User: The target is thioredoxin from Bacillales: MSILHADRQDIIKEIQMSNLVLIDCWAPWCPPCRMIGAVLEEVHQEFGLKIVKVNADENEDFISLFQVLGLPTLLLFQDGELVKRITGFQPKALLIESLKEWIN

The starting nanobody is: EVQLVESGGGLVQPGGSLTLSCAASGSTSGITLMAWYRQAPGKKRELVAGILFEVFFNYMDSVKGRFTISRDNAKNSVYLQMNSLRAEDTAVYYCAAGWRRGRRRDDYWGQGTLVTVSS

Predicted complex (target, then binder):
Amino acid sequence: MSILHADRQDIIKEIQMSNLVLIDCWAPWCPPCRMIGAVLEEVHQEFGLKIVKVNADENEDFISLFQVLGLPTLLLFQDGELVKRITGFQPKALLIESLKEWIN
Amino acid sequence: EVQLVESGGGLVQPGGSLTLSCAASGSTSGITLMAWYRQAPGKKRELVAGILFEVFFNYMDSVKGRFTISRDNAKNSVYLQMNSLRAEDTAVYYCAAGWRRGRRRDDYWGQGTLVTVSS
């Protein structure tokens, strides 16, 4: 499990250097963000999906650039390009279904 | 303190092209995000395109494939190449910059440049 308090340089590195990375935009005041954290741990373990957590309160430029309007928001990047956006809590089965095109 | 000056707006026919420029001056080393927003009469200001750290880009869906944002760090400038312009692209376009130094955060805006797409 990669838990990263994303500095701007760390976000850039992970998105640019990874074939596939899921960005979890969260905030401490967001209880559904804690719930999806457990789901993301399971998905990471099962599929090897790289997951990076981005604290929205500390990364306002990233949040603004990608127009993250609600939390949690998951942003899937493939080869540096945003290919999927999911807002709100997702149970594991629905999350896997939403990501199935990219994970196996 | 950062000042942003836009240029390049004007009147253009549908299908035409324009390049918007935004020059930043002042404490530019703190600039992280540079973006173009637009506001049509009676509408909310909306993000058109943004570039973070010269490497992360995002575009609103309706301009993907037609608009390209780029940045020239030596000139502290950001550009918006607008191709295949449509009447719905008519708006005042604003350059914006996100700025950080330590815990200090500021946003800066230009005064706007008008783009009119009309026959």

Advisor: Every structure and effect here comes from a model's prediction of the interface, not from measurement.

User: Numbering each chain sequentially, the first trial is binder edit L52F. In CDR2, L52 rests against target D61, F62 and L65. Is it affinity-enhancing, affinity-reducing, or affinity-neutral?

Advisor: Affinity-reducing, by prediction, so the start remains the incumbent. The variant has no reliable placement on the target. A rigid ring may fit this spot less well than leucine.

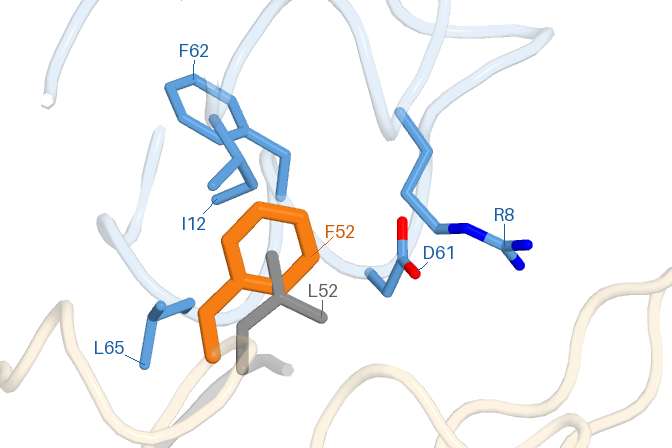
L52F with target R8, I12, D61, F62 and L65, showing the old side chain in gray, the new in orange and target residues in blue. Only one of the repeated predictions is pictured each time, with dashes for its possible hydrogen bonds; some don't hold up in repeat predictions, and the text doesn't count them.

User: F57 in CDR2 only grazes target L65 and F66. Quick sanity check on F57R: gain, loss, or wash?

Advisor: A predicted wash, so it is not kept. Arginine grazes target F66, and binder V55 loses target I12. This peripheral position apparently tolerates a positive charge.

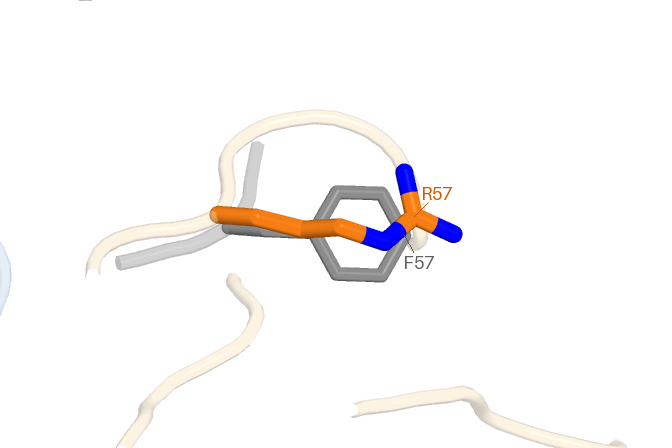
F57R, with no target residue near enough to draw.

User: G50 in CDR2 lightly brushes target L65. Could G50A weaken the interaction?

Advisor: Yes, it is predicted to. No dependable complex emerges, perhaps because there is little room for even a methyl group.

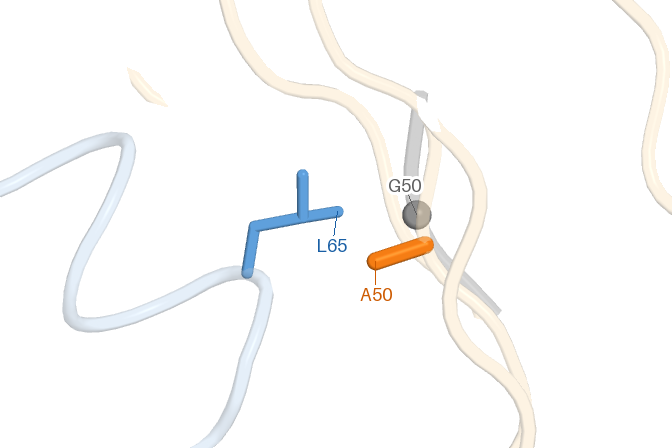
G50A with target L65.

User: L33 in CDR1 lies against target D61 and L65. Categorise L33H: enhancing, reducing, or neutral for affinity.

Advisor: Reducing, as modelled, with the binding geometry uncertain. Polar histidine is probably a poorer partner for target L65.

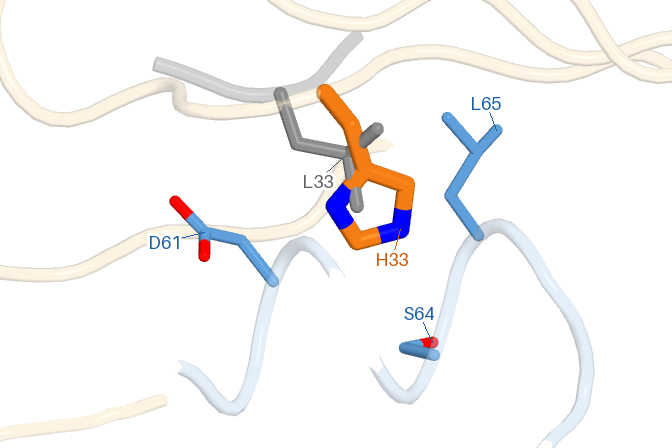
L33H with target D61, S64 and L65.

User: F56 in CDR2 contacts target I11, I12 and I15. Is F56L a gain, loss, or wash?

Advisor: A predicted gain, making this the incumbent. Leucine keeps target I15 and trades I11 and I12 for F62, L65 and F66. The smaller side chain seems to settle between the hydrophobic faces of both helical stretches.

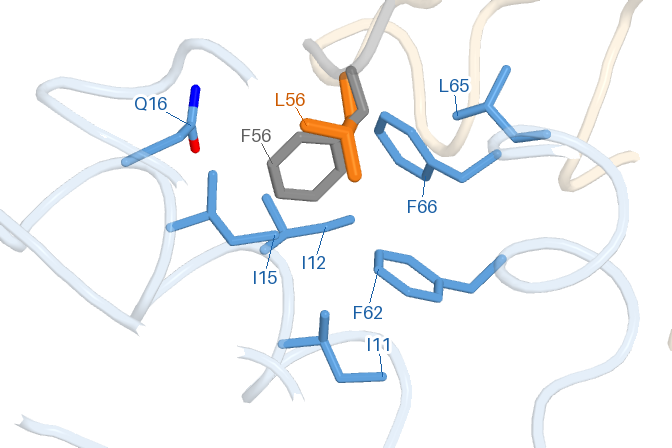
F56L with target I11, I12, I15, Q16, F62, L65 and F66.

User: R100 in CDR3 presses against target R8, another positive residue. Could R100K weaken the interaction?

Advisor: Unlikely; predicted binding stays similar, and R100 remains. Lysine leaves target R8 and just reaches E58. Reduced repulsion may offset the lost packing.

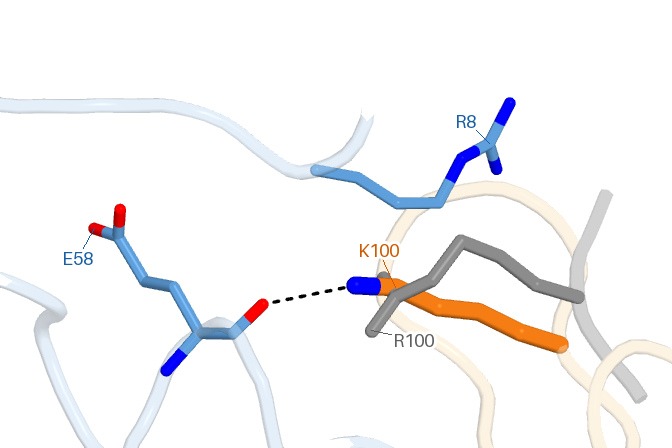
R100K with target R8 and E58.

User: Binder T32 hydrogen-bonds to target D61, and L52 contacts target D61, F62 and L65. Binder F53 lies on target R8 and I12, while R105 forms a salt bridge with target E60. How would you categorise T32I+L52T+F53Y+R105N?

Advisor: Strongly affinity-reducing in the prediction, with no trustworthy arrangement, so the incumbent stands. The edits remove a hydroxyl, hydrophobic bulk and a charge from contacting positions, but none can be blamed individually.

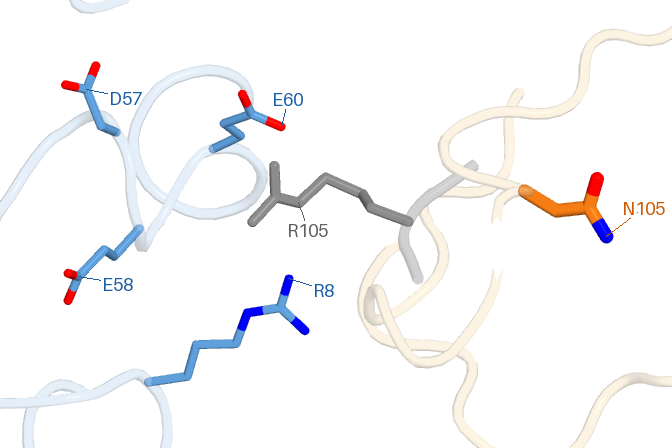
R105N overlaid on the incumbent's pose, with target R8, D57, E58 and E60.

User: V55 in CDR2 touches target I12 and Q16. Quick check on V55H: gain, loss, or wash?

Advisor: A computed wash, not carried forward. Histidine keeps both contacts, while binder L56 gains target I12 and binder L52 loses target L65. These shifts may cancel out.

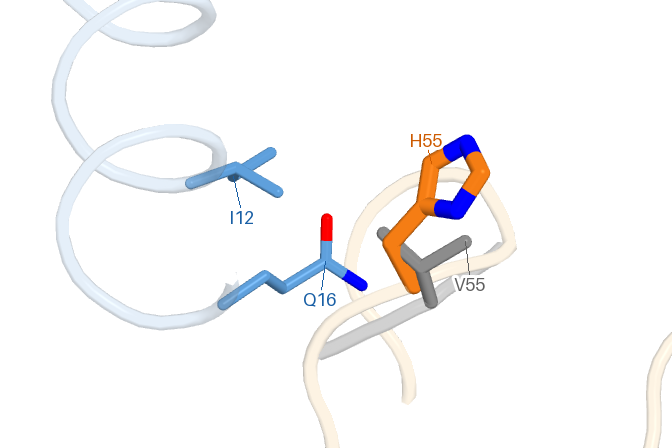
V55H with target I12 and Q16.

User: Binder L52 still sits against target D61, F62 and L65. Could L52H weaken the interaction?

Advisor: Yes, the predicted weakening is large, and the binder cannot be placed with confidence. Burying a polar ring against target F62 and L65 is probably costly.

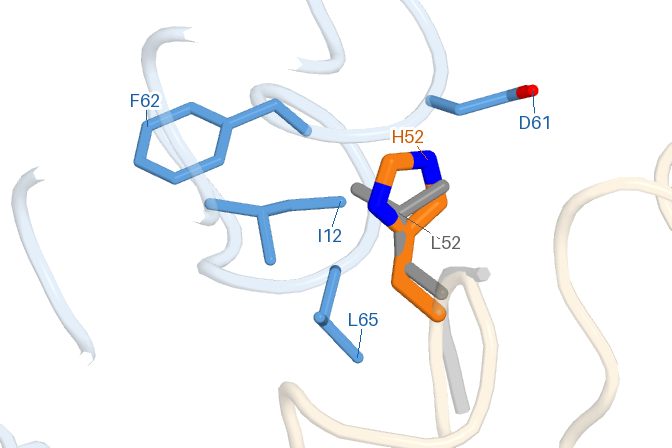
L52H with target I12, D61, F62 and L65.

User: Binder G50 makes only glancing contact with target L65. Categorise G50Y: enhancing, reducing, or neutral.

Advisor: Sharply reducing for predicted affinity, with no reliable complex. Alanine hurts and tyrosine hurts greatly, which suggests crowding.

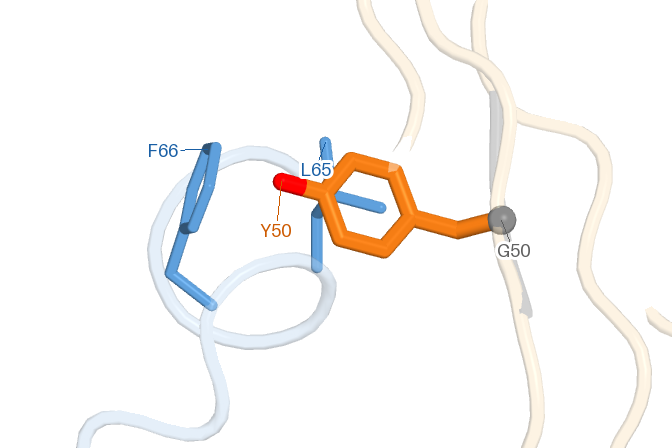
G50Y overlaid on the incumbent's pose, with target L65 and F66.

User: Binder F53 touches target R8 and I12, and L56 contacts target I15, F62, L65 and F66. Binder F57 skims target F66, and R100 abuts target R8. Is F53I+L56Y+F57D+R100I a gain, loss, or wash?

Advisor: A large predicted loss, leaving the contacts unresolved and the incumbent unchanged. Tyrosine may overfill the hydrophobic site at 56, and a more negative binder may suit this acidic surface poorly, but the effects cannot be separated.

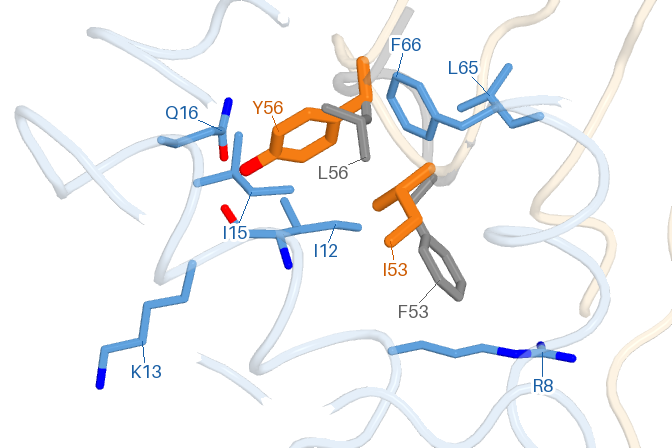
L56Y and F53I overlaid on the incumbent's pose, with target R8, I12, K13, I15, Q16, L65 and F66.

User: G98 in CDR3 scarcely reaches target D61. Could G98K weaken the interaction?

Advisor: Unlikely; it is expected to strengthen it, and joins F56L in the incumbent. Lysine lies along target E60, D61 and S64, plausibly filling empty space while bringing positive charge to an acidic patch. Binder L52 also gains target I12, and binder R100 hydrogen-bonds to the backbone of target E58.

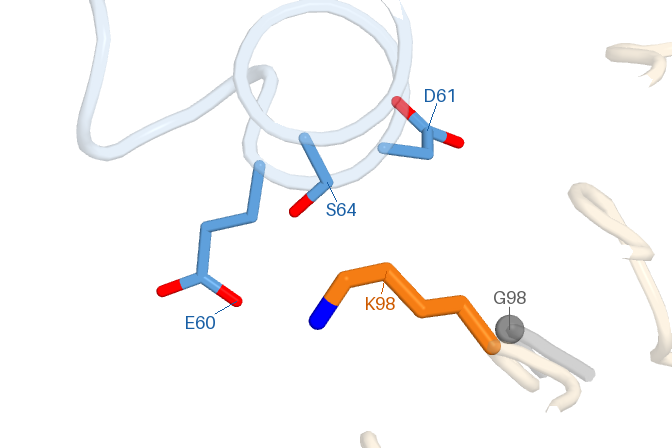
G98K with target E60, D61 and S64.

User: Binder L52 now contacts target I12, D61, F62 and L65. How would you categorise L52F on this incumbent?

Advisor: Affinity-reducing again in the model, so leucine stays. Phenylalanine keeps the same partners, while binder F53 gains target Q9 and binder K98 loses target E60. The ring may fit only by displacing its neighbours.

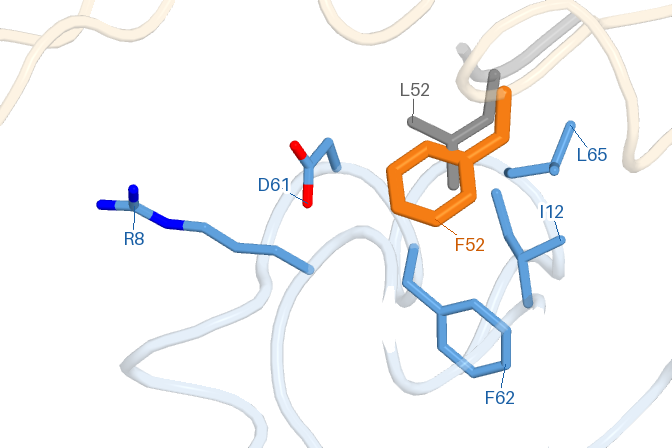
L52F with target R8, I12, D61, F62 and L65.

User: R105 in CDR3 forms a salt bridge with target E60 and hydrogen-bonds to the backbone of target D57. Sanity check on R105S: gain, loss, or wash?

Advisor: A wash, as computed, and R105 stays. Serine hydrogen-bonds to target E60, so a small polar group can apparently stand in for the charge.

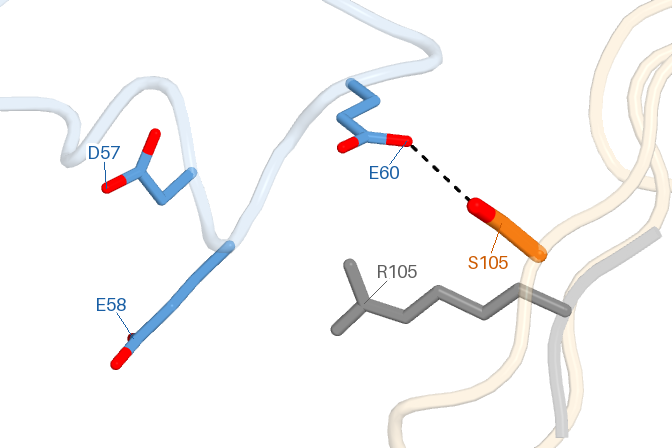
R105S with target D57, E58 and E60.

User: Binder R100 sits against the like-charged target R8 and bonds to the backbone of target E58. Could R100D weaken the interaction?

Advisor: Unlikely; modelled binding is about level, and the incumbent holds. Aspartate makes backbone-mediated hydrogen bonds with target R8, E60 and D61, but presses against the negative D61. Binder K98 loses target S64, and binder R105 its salt bridge to target E60. Gains and costs seem to balance.

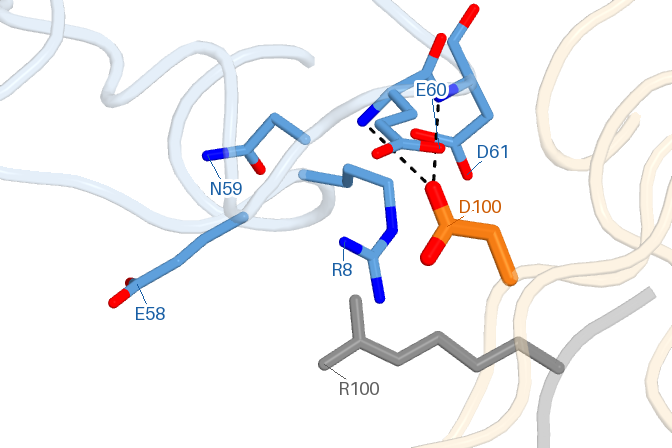
R100D with target R8, E58, N59, E60 and D61.

User: I51 in CDR2 just brushes target L65. Categorise I51F: enhancing, reducing, or neutral.

Advisor: Neutral for predicted affinity, and not adopted. Phenylalanine also only brushes target L65, though binder L52 loses its contact there. The side chain at 51 probably contributes little to the interface.

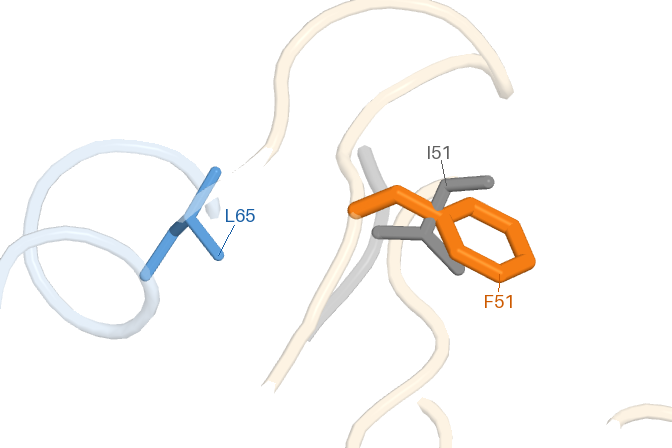
I51F with target L65.

User: Binder F57 has only a faint contact with target F66. Is F57T a gain, loss, or wash?

Advisor: A computed gain, so it enters the incumbent. Threonine merely grazes target L65 and F66, which does not explain the result. The benefit may be indirect, since binder L56 gains target I12 and binder R100 forms a salt bridge with target E58.

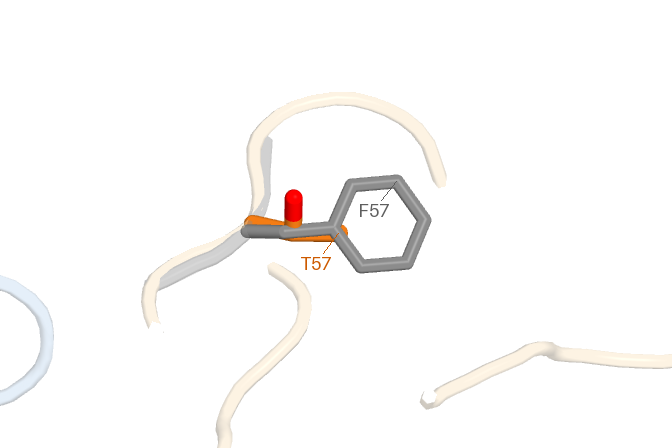
F57T, with no target residue near enough to draw.

User: Binder G50 skims target L65, and F53 covers target R8, Q9 and I12. In CDR3, R103 has no stable contact, while R105 pairs with target E58 and E60 and bonds to the D57 backbone. Could G50A+F53Y+R103L+R105G weaken the interaction?

Advisor: Yes, severely, by prediction, so none is kept. A50 still skims target L65, Y53 contacts target I12 and hydrogen-bonds to R8, and L103 and G105 have no lasting partners. Binder L33 shifts from target D61 to S64, and binder R100 from target E58 to E60. G50A is unfavourable alone, and losing the polar contacts at 105 may add to that, but their shares are unknown.

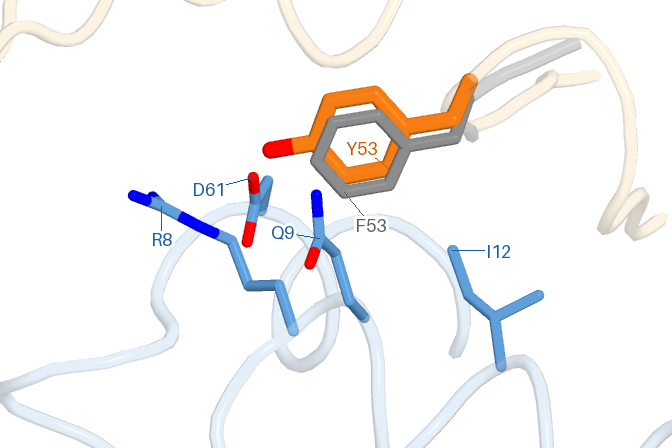
F53Y with target R8, Q9, I12 and D61.

User: Binder F53 still covers target R8, Q9 and I12, whereas S29 in CDR1, E54 in CDR2 and D106 in CDR3 make no consistent contact. How would you categorise S29E+F53G+E54D+D106A?

Advisor: Affinity-enhancing in the prediction, and all four join the incumbent. None of the new residues steadily touches the target, binder V55 loses target I12, and binder R100 stops pressing on target R8. Glycine might relax CDR2, or charge repulsion might ease, but the contacts give no clear explanation and no single edit earns the credit.

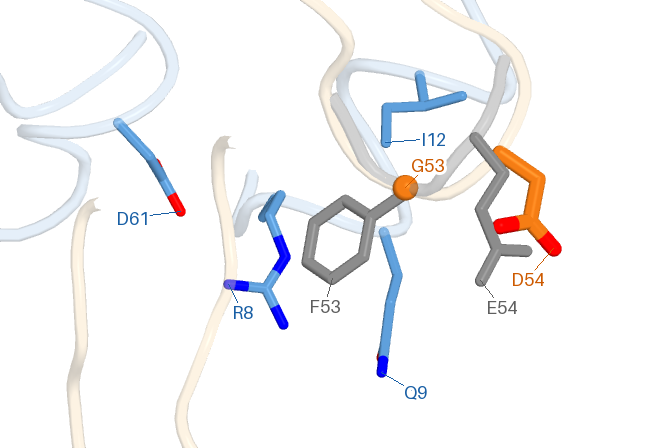
F53G and E54D with target R8, Q9, I12 and D61.

User: Which design ranks highest overall?

Advisor: The one carrying S29E+F53G+E54D+F56L+F57T+G98K+D106A. It is predicted to be far better than the start, with moderate confidence in its interface.

Its sequence is: EVQLVESGGGLVQPGGSLTLSCAASGSTEGITLMAWYRQAPGKKRELVAGILGDVLTNYMDSVKGRFTISRDNAKNSVYLQMNSLRAEDTAVYYCAAKWRRGRRRADYWGQGTLVTVSS

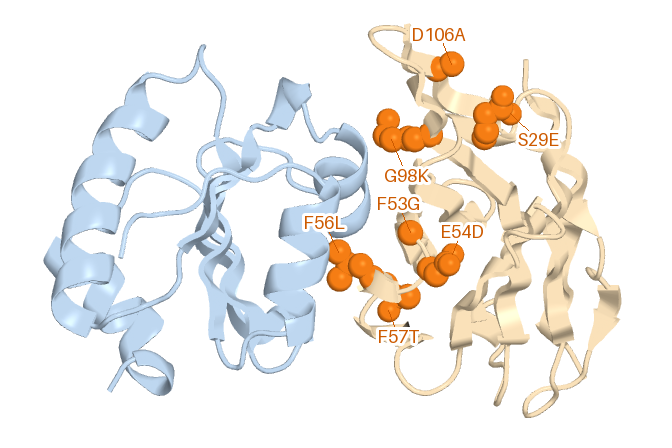
The whole final complex, with the target pale blue, the binder pale orange and side chains that differ from the start as orange spheres.

User: What does this target want from a binder?

Advisor: The predictions favour medium-sized aliphatic side chains against the helical patch of target I12, I15, F62, L65 and F66. Binder leucines at 33, 52 and 56 supply them. Around that core, binder T32 hydrogen-bonds to target D61, binder N58 bonds to the backbone of target L65, and framework L47 meets target Q67, although none of these three is tested alone.

The target's acidic E58, E60 and D61 favour positive or polar partners in CDR3, particularly lysine rather than glycine at 98. Arginine or serine serves at binder position 105, and 100 accepts either charge. Threonine is preferred at 57, positions 51 and 55 tolerate the replacements tried, and the best design needs no aromatic ring at 53.

The predictions argue against histidine at binder positions 33 or 52, phenylalanine at 52 or 56, and adding a side chain to G50.